The target is cytochrome C from Nitrospinota.

Target sequence: MRRQRRVRIWVRGIMVFFAGGLFLGSSVWAEESGQCPQPRFTGKAPDAVYNLKNPLEPNPENLSAGEVLFQNRAKPMPCKMCHGVKGDGQGPMSKGFDPPPRNFTCAQTINGVPDGQLFWIIQNGSPGTGMLAFKSLKDDQVWQVVLFIRKLVQP

Starting minibinder sequence: DEEFSELDEEQFDRFVSAFQKLSPKDQRDVVKEFKAVVEEDGDLDEEELEELYDLVERLVRRSQ

Backbone model:
């Protein structure tokens, strides 16, 4: 059973220590900005969306539009503010977030993430994280950003 | 239009909290990048510019 982890804004990002029990070697790992791979799981999109493939051709027009959104025009803020100009998860805001932004350059992390999952997270955000919901982007704009994100992956 | 009403209160507060955790240098870098986006994007209308400047002001004010 998957319960949505609506981490309320009250959660201070403090590691939770259970004082009433002996935590036998349980470690709480803080993921570092720019880490590759990033093993955490993000809430899965509904199956219908998860299984979507990007319907757009990776032509220069679509890739350029995706880049402009990523670097400058996505609202409420450009993706690069958190993910970095190179998409490495080390943007100016990155160190303020726990967990840190996804490092899109990391093939080990990103190649296993379907297009529909990226699409869903951009539109809806990732509850419990600092990934914002980009509700003002039209579907084609979100798909253009997904095309651009795929260009950032390094083998 | 609706492009600037994307942040709800919870998302904005989380973003401000993240900004406040940054070093002063990283905070300056964030403000610099926001200003660069505003200055280089000639397609923003006055309402969009005002909302971006308001966001930056709120981040700086809460960081003090």
């Amino acid at each position: 059973m998957r319960r949505q982890r609506r981490v309320r804004i009250w959660v201070r990002g403090i590691m939770v220590f259970f004082a009433g029990g002996l935590f036998l070697g349980s470690s709480v790992w803080a993921e570092e900005s720019g880490q590759c791979p990033q093993p955490r799981f993000t809430g899965k999109a509904p199956d219908a969306v998860y299984n979507l493939k990007n319907p757009l051709e990776p032509n220069p027009e679509n890739l350029s539009a995706g880049e402009v959104l990523f670097q400058n025009r996505a609202k409420p803020m450009p993706c690069k503010m958190c993910h970095g100009v190179k998409g490495d998860g080390q943007g100016p805001m990155s160190k303020g977030f726990d967990p840190p932004p996804r490092n899109f350059t990391c093939a080990q992390t990103i190649n296993g993430v379907p297009d529909g999952q990226l699409f869903w997270i951009i539109q809806n955000g990732s509850p419990g994280t600092g990934m914002l919901a980009f509700k003002s982007l039209k579907d084609d704009q979100v798909w253009q950003v997904v095309l651009f994100i795929r260009k950032l992956v390094q083998p | 239009d609706e492009e600037f009403s994307e942040l709800d209160e919870e998302q904005f507060d989380r973003f401000v909290s993240a900004f406040q955790k940054l070093s002063p240098k990283d905070q300056r870098d964030v403000v610099k990048e926001f200003k660069a986006v505003v200055e280089e994007d000639g397609d923003l209308d006055e309402e969009e510019l005002e909302e971006l400047y308001d966001l930056v002001e709120r981040l700086v004010r809460r960081s003090q």

All structures and effects on binding described here are computed predictions, not measurements.

## Candidate 1

The Glu3→Asp, Ala18→Ile, Leu22→Gln form of the binder is predicted to grip the target less tightly than the starting design, which serves as the reference. Originally, Glu3 grazes target Ser136, Ala18 rests against target Gly96 and Phe97, and loop residue Leu22 meets target Met93 and Lys95. The candidate has no reliable pose. Crowding at position 18 or lost hydrophobic contact at 22 could be responsible.

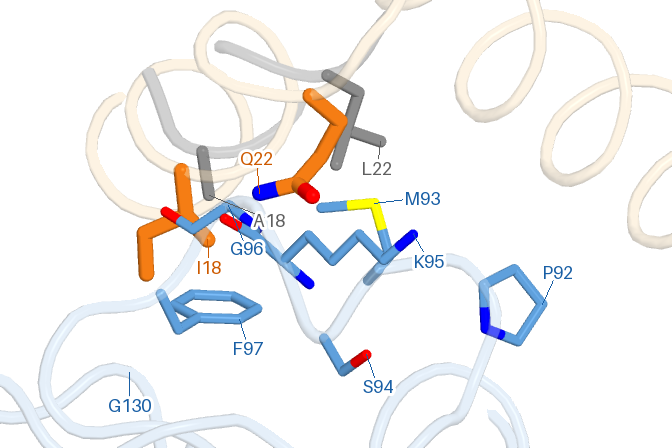
Ala18→Ile and Leu22→Gln overlaid on the reference pose near target Met93 to Phe97, with old side chains gray, new ones orange and target residues blue. Here and below, any dashes link polar atoms that lie close in one sampled model; the description keeps to bonds found in a majority of the models.

## Candidate 2

With Val30→Ala, the modelled binder performs like the reference, which is retained. The smaller helix 2 side chain still reaches target Pro92 and Met93. The pose shifts: binder Asp41 gains a salt bridge to target Lys75, while binder Leu7 leaves target Pro76, suggesting that gains offset losses.

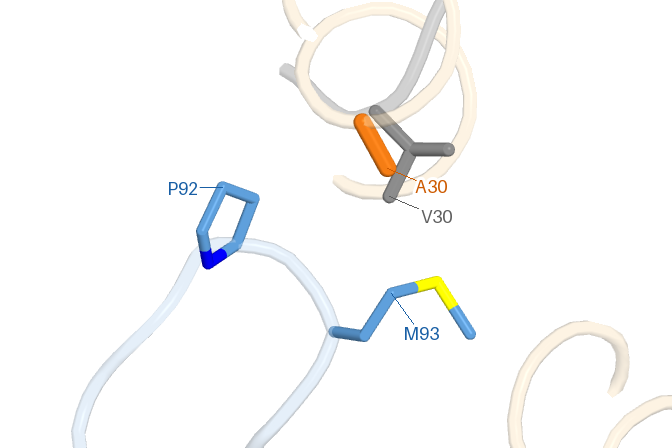
Val30→Ala beside target Pro92 and Met93, with the old binder overlaid on the new pose.

## Candidate 3

Computationally, the binder carrying Leu22→Phe binds unfavorably compared with the reference and is set aside. No dependable pose emerges. Phenylalanine is also hydrophobic, so its rigid ring may simply fit less well than leucine against target Met93 and Lys95.

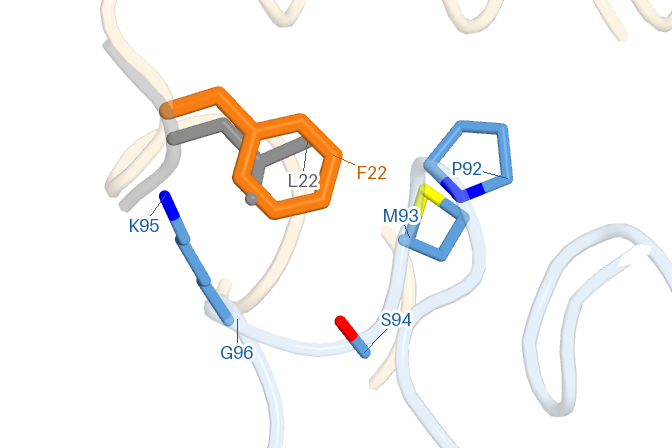
Leu22→Phe overlaid on the reference pose near target Met93 and Lys95.

## Candidate 4

The predicted binding outcome for Gln11→Glu with Leu49→Lys is a gain, and this candidate becomes the reference. In helix 1, Glu11 preserves glutamine's contact with target Leu132 and adds a hydrogen bond to the backbone of target Ala133, for which a carboxylate is a good acceptor. Position 49 in helix 3 has no persistent target contact before or after. Glu11 is thus the likelier contributor, although it is not tested alone.

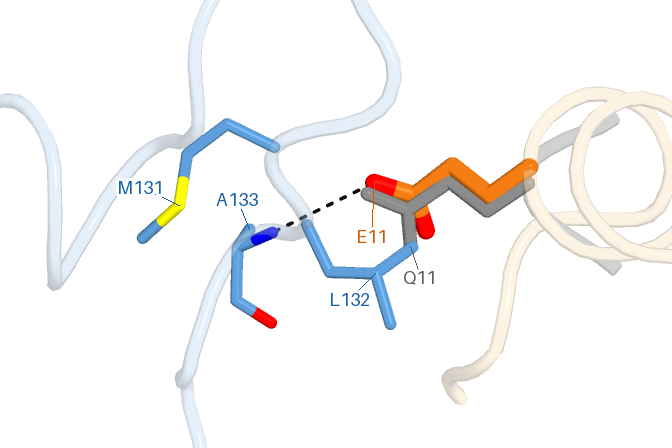
Gln11→Glu beside target Met131, Leu132 and Ala133.

## Candidate 5

Lys21→Gln with Asp26→Asn amounts to a large downgrade in predicted binding, and the reference stands. Beforehand, binder Lys21 lies against target Gly96, and Asp26 in helix 2 forms a salt bridge with target Lys95. The candidate cannot be placed with confidence. Neutral asparagine cannot supply that charge pairing, a plausible cause, though the change at 21 may also matter.

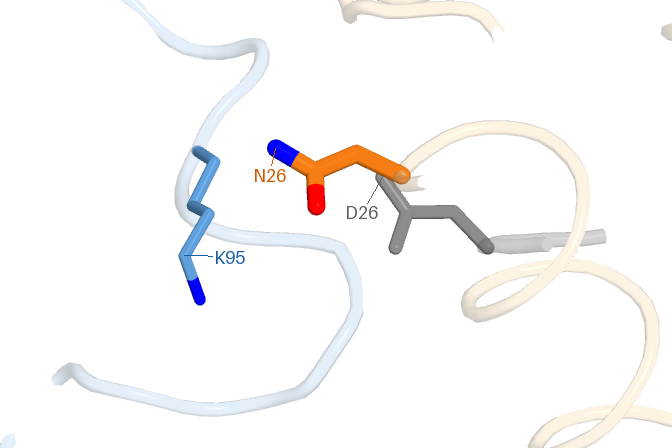
Asp26→Asn beside target Lys95.

## Candidate 6

Predicted binding after Phe15→Ile, Phe34→Leu and Leu44→Met improves greatly, and all three are carried forward. In helix 1, Ile15 keeps target Met77 and Leu132 but exchanges target Phe97 for Pro76. Leu34 in helix 2 retains target Met77 and Met81, and loop residue Met44 retains target Arg73. Binder Glu11, Arg14 and Val30 gain packing with target Ala133, Leu132 and Met81, respectively. Smaller aliphatic side chains may let the helices settle around Met77, but no single substitution can be credited.

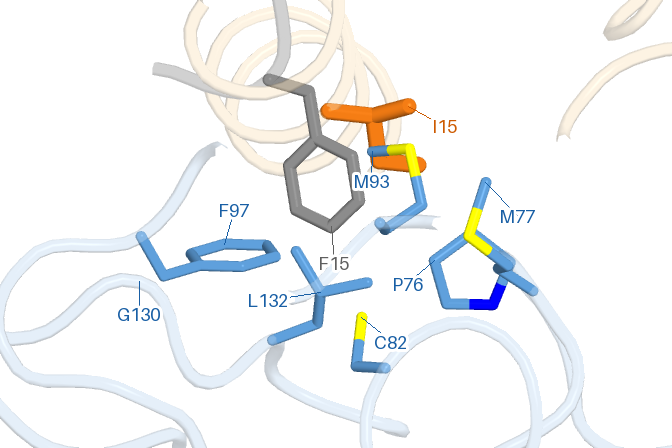
Phe15→Ile among target Pro76, Met77, Phe97 and Leu132.

## Candidate 7

The Leu34→Phe, Asp43→Glu, Met44→Tyr form is expected to hold the target less tightly than the reference and is dropped. Phe34 meets the same target methionines as leucine. In the binder loop, Glu43 loses the backbone hydrogen bond to target Arg73, while Tyr44 stays against Arg73 and bonds to the backbone of target Asn72. Binder residues 11, 14 and 15 lose packing gained in candidate 6, consistent with a preference for leucine at 34 without establishing it.

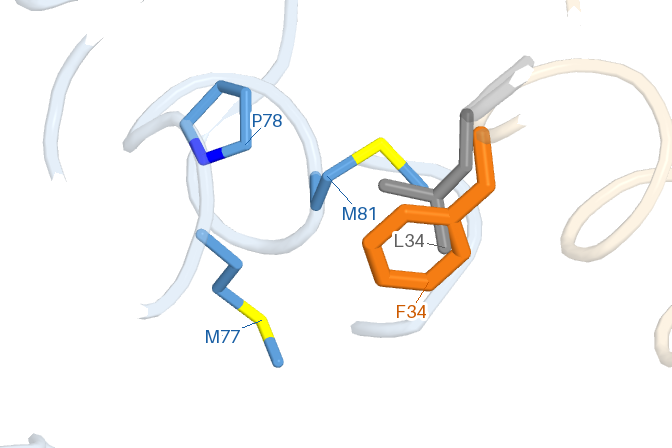
Leu34→Phe beside target Met77, Pro78 and Met81.

## Candidate 8

With Glu11→Pro and Arg14→Asn, the binder underperforms the reference in prediction and is not kept. Pro11 loses the hydrogen bond to target Ala133 and only brushes target Leu132. Arg14 reaches Leu132 and hydrogen-bonds to the backbone of target Met131, whereas the shorter Asn14 merely skims target Phe97 and Gly130. Both changes probably loosen helix 1 from this target loop.

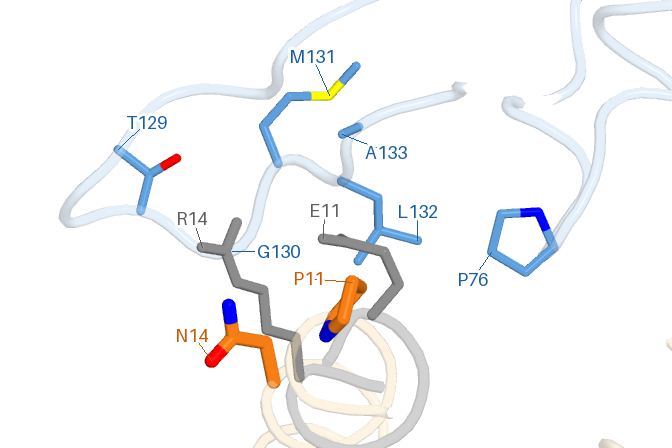
Glu11→Pro and Arg14→Asn beside the target segment from Thr129 to Ala133.

## Candidate 9

The binder carrying Glu11→Leu and Arg14→Tyr is computed to bind less favorably, leaving the reference unchanged. Both new side chains touch target Leu132, and Leu11 also reaches target Pro76, but the hydrogen bonds to the target backbone at Met131 and Ala133 disappear. Binder Asp41 also releases target Asn72. Hydrophobic contact apparently does not compensate for these polar interactions.

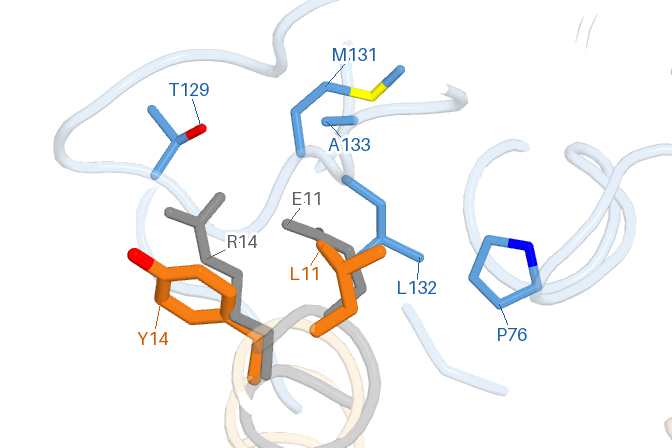
Glu11→Leu and Arg14→Tyr near target Pro76, Met131, Leu132 and Ala133.

## Candidate 10

Relative to the reference, the modelled binding outcome for Leu22→Met is a loss, so leucine stays. Met22 keeps target Met93 but trades target Lys95 for Gly96. Binder Lys21 loses Gly96, and binder Val30 loses target Met81. As with phenylalanine, hydrophobicity seems insufficient without leucine's branched shape.

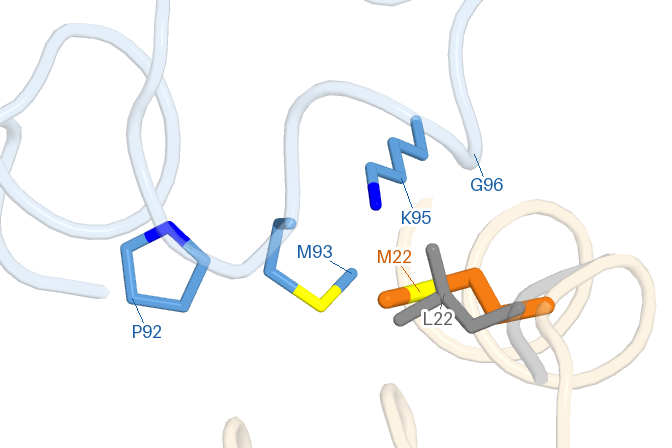
Leu22→Met beside target Met93, Lys95 and Gly96.

## Candidate 11

Glu11→His is a predicted downgrade to binding and is not adopted. His11 reproduces glutamate's packing with target Leu132 and Ala133 and its hydrogen bond to the Ala133 backbone, so the contacts do not explain the result. Negative charge may matter, since glutamine, proline and leucine also lack it.

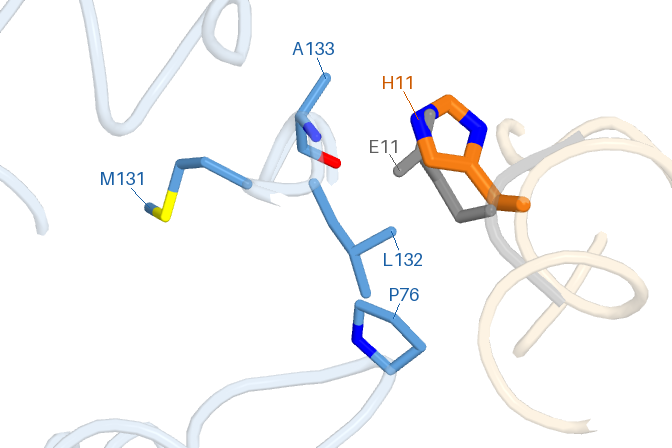
Glu11→His beside target Leu132 and Ala133.

## Candidate 12

Modelled binding after Glu48→Leu improves, and this candidate becomes the reference. In helix 3, glutamate's salt bridge to target Arg73 gives way to leucine packing against target Arg73 and Lys75. Binder Asp41 loses target Asn72, and binder Asp43 loses its backbone hydrogen bond to Arg73. Covering the long aliphatic portions of these basic side chains may be worth more than the lost polar contacts.

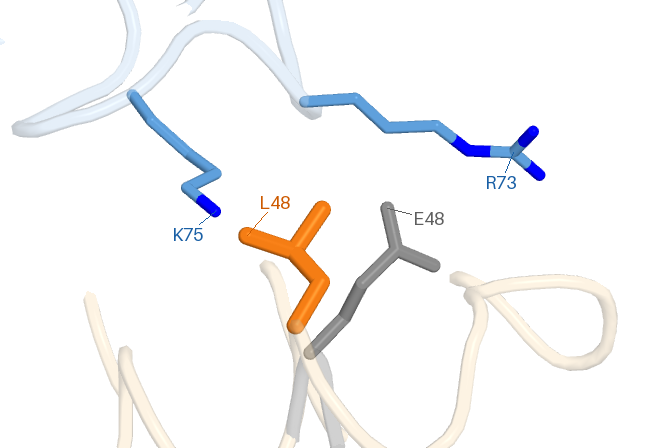
Glu48→Leu beside target Arg73 and Lys75.

## Candidate 13

The Leu22→Tyr, Leu55→Phe form is predicted to grip far less tightly than the reference and is discarded. Tyr22 extends leucine's contacts, hydrogen-bonding to the target backbone from Pro92 to Gly96. In helix 3, Phe55 presses against target Pro76 and Met77, which leucine only grazes. However, binder Leu7, Glu11 and Arg14 lose packing with target Lys135, Pro76 and Leu132, respectively. The added bulk may unseat helix 1, though either ring could be responsible.

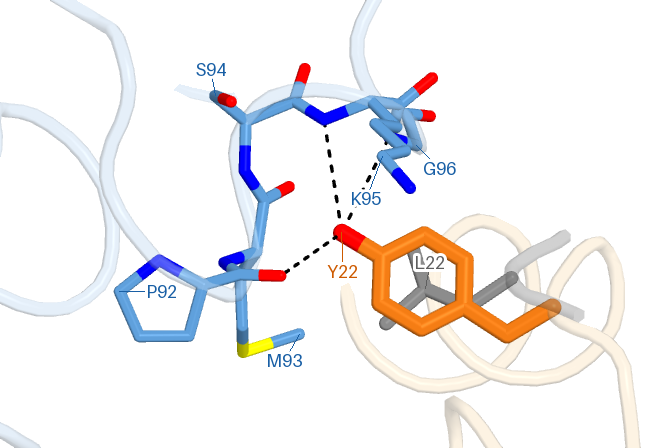
Leu22→Tyr beside the target segment from Pro92 to Gly96.

## Candidate 14

With Ile15→Pro, the binder is expected to underperform the reference, and isoleucine is retained. Pro15 keeps target Leu132 but loses target Pro76 and Met77, and binder Glu11 loses Pro76 and Leu132. Proline has a short reach and lacks the amide hydrogen needed within a helix, so it probably weakens both the packing and helix 1 itself.

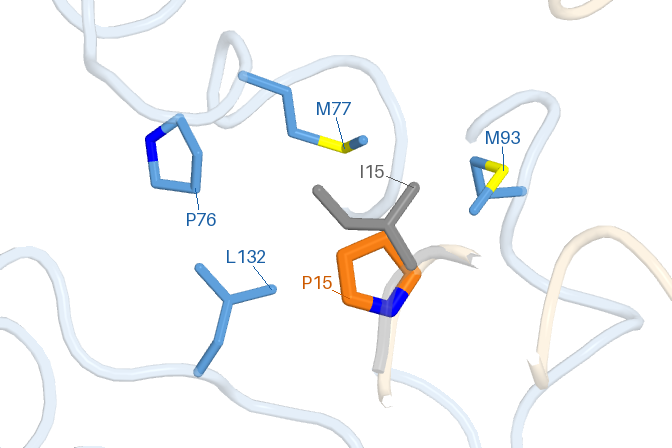
Ile15→Pro among target Pro76, Met77, Met93 and Leu132.

## Candidate 15

Computationally, the binder carrying Arg14→Lys and Lys25→Glu binds comparably to the reference, which remains in place. Lys14 lies against target Leu132 as arginine does, suggesting that either long, basic side chain serves. Position 25 in helix 2 makes no lasting target contact with either charge.

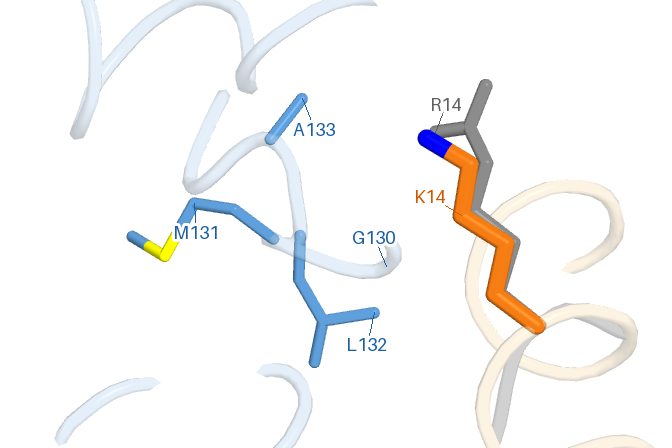
Arg14→Lys beside target Gly130 to Ala133.

## Candidate 16

The predicted binding outcome for Val37→His with Met44→Glu is a large loss, and neither is kept. Val37 in helix 2 sits against target Asn72 and Pro78, whereas His37 hydrogen-bonds to the target backbone at Asn72, Ala74 and Pro76. Glu44 replaces methionine's faint contacts with a salt bridge to target Lys75. The pose shifts, and binder Glu11 loses packing with target Pro76 and Ala133. The new polar contacts seem to come at the expense of the overall fit.

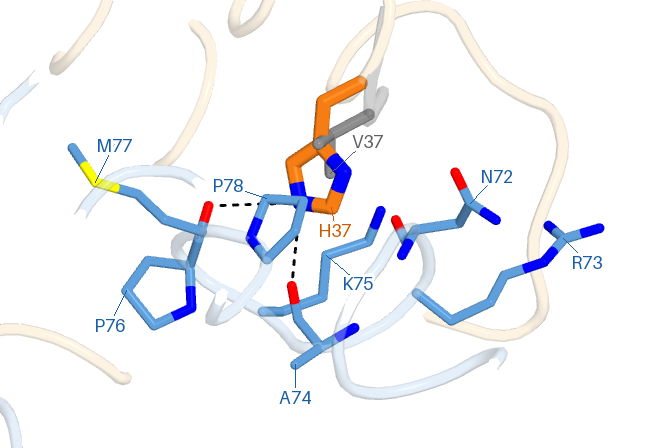
Val37→His beside target Asn72 to Pro78, with the old binder overlaid on the new pose.

## Final design

The best design is candidate 12, which carries Gln11→Glu, Phe15→Ile, Phe34→Leu, Leu44→Met, Glu48→Leu and Leu49→Lys. It is predicted to bind far better than the starting design, with a confidently modelled interface.

Final sequence: DEEFSELDEEEFDRIVSAFQKLSPKDQRDVVKELKAVVEEDGDMDEELKEELYDLVERLVRRSQ

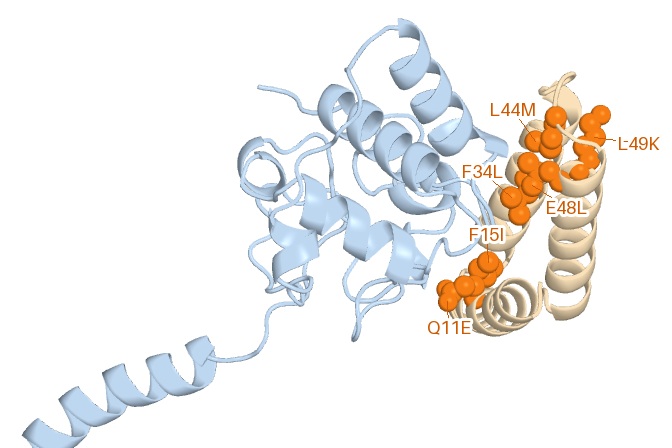
The final complex, with the target pale blue, the binder pale orange and side chains that differ from the start as orange spheres.

## What the target favors

The predictions favor medium-sized aliphatic side chains over the target's hydrophobic surface. Binder Ile15 and Leu34, introduced together, cover target Pro76, Met77, Met81 and Leu132. Binder Leu22 suits target Met93 and Lys95 better than phenylalanine or methionine, and binder Leu48 suits target Arg73 and Lys75 better than glutamate. Binder Val37 covers target Pro78, while position 30 accepts valine or alanine.

Around this core, the favored design places Glu11 against the backbone of target Ala133 and a long, basic residue at 14 against target Leu132. Binder Asp26, Asp41 and Glu51 form salt bridges with target Lys95, Arg73 and Lys75, respectively, although none is tested alone.

The predictions disfavor proline at binder position 15 and histidine at 11. Combinations that add aromatic bulk at 22, 34 or 55, neutralize Asp26, or make 37 and 44 polar also fare poorly. Extra hydrogen bonds appear to offer little when they disturb the packing of helix 1.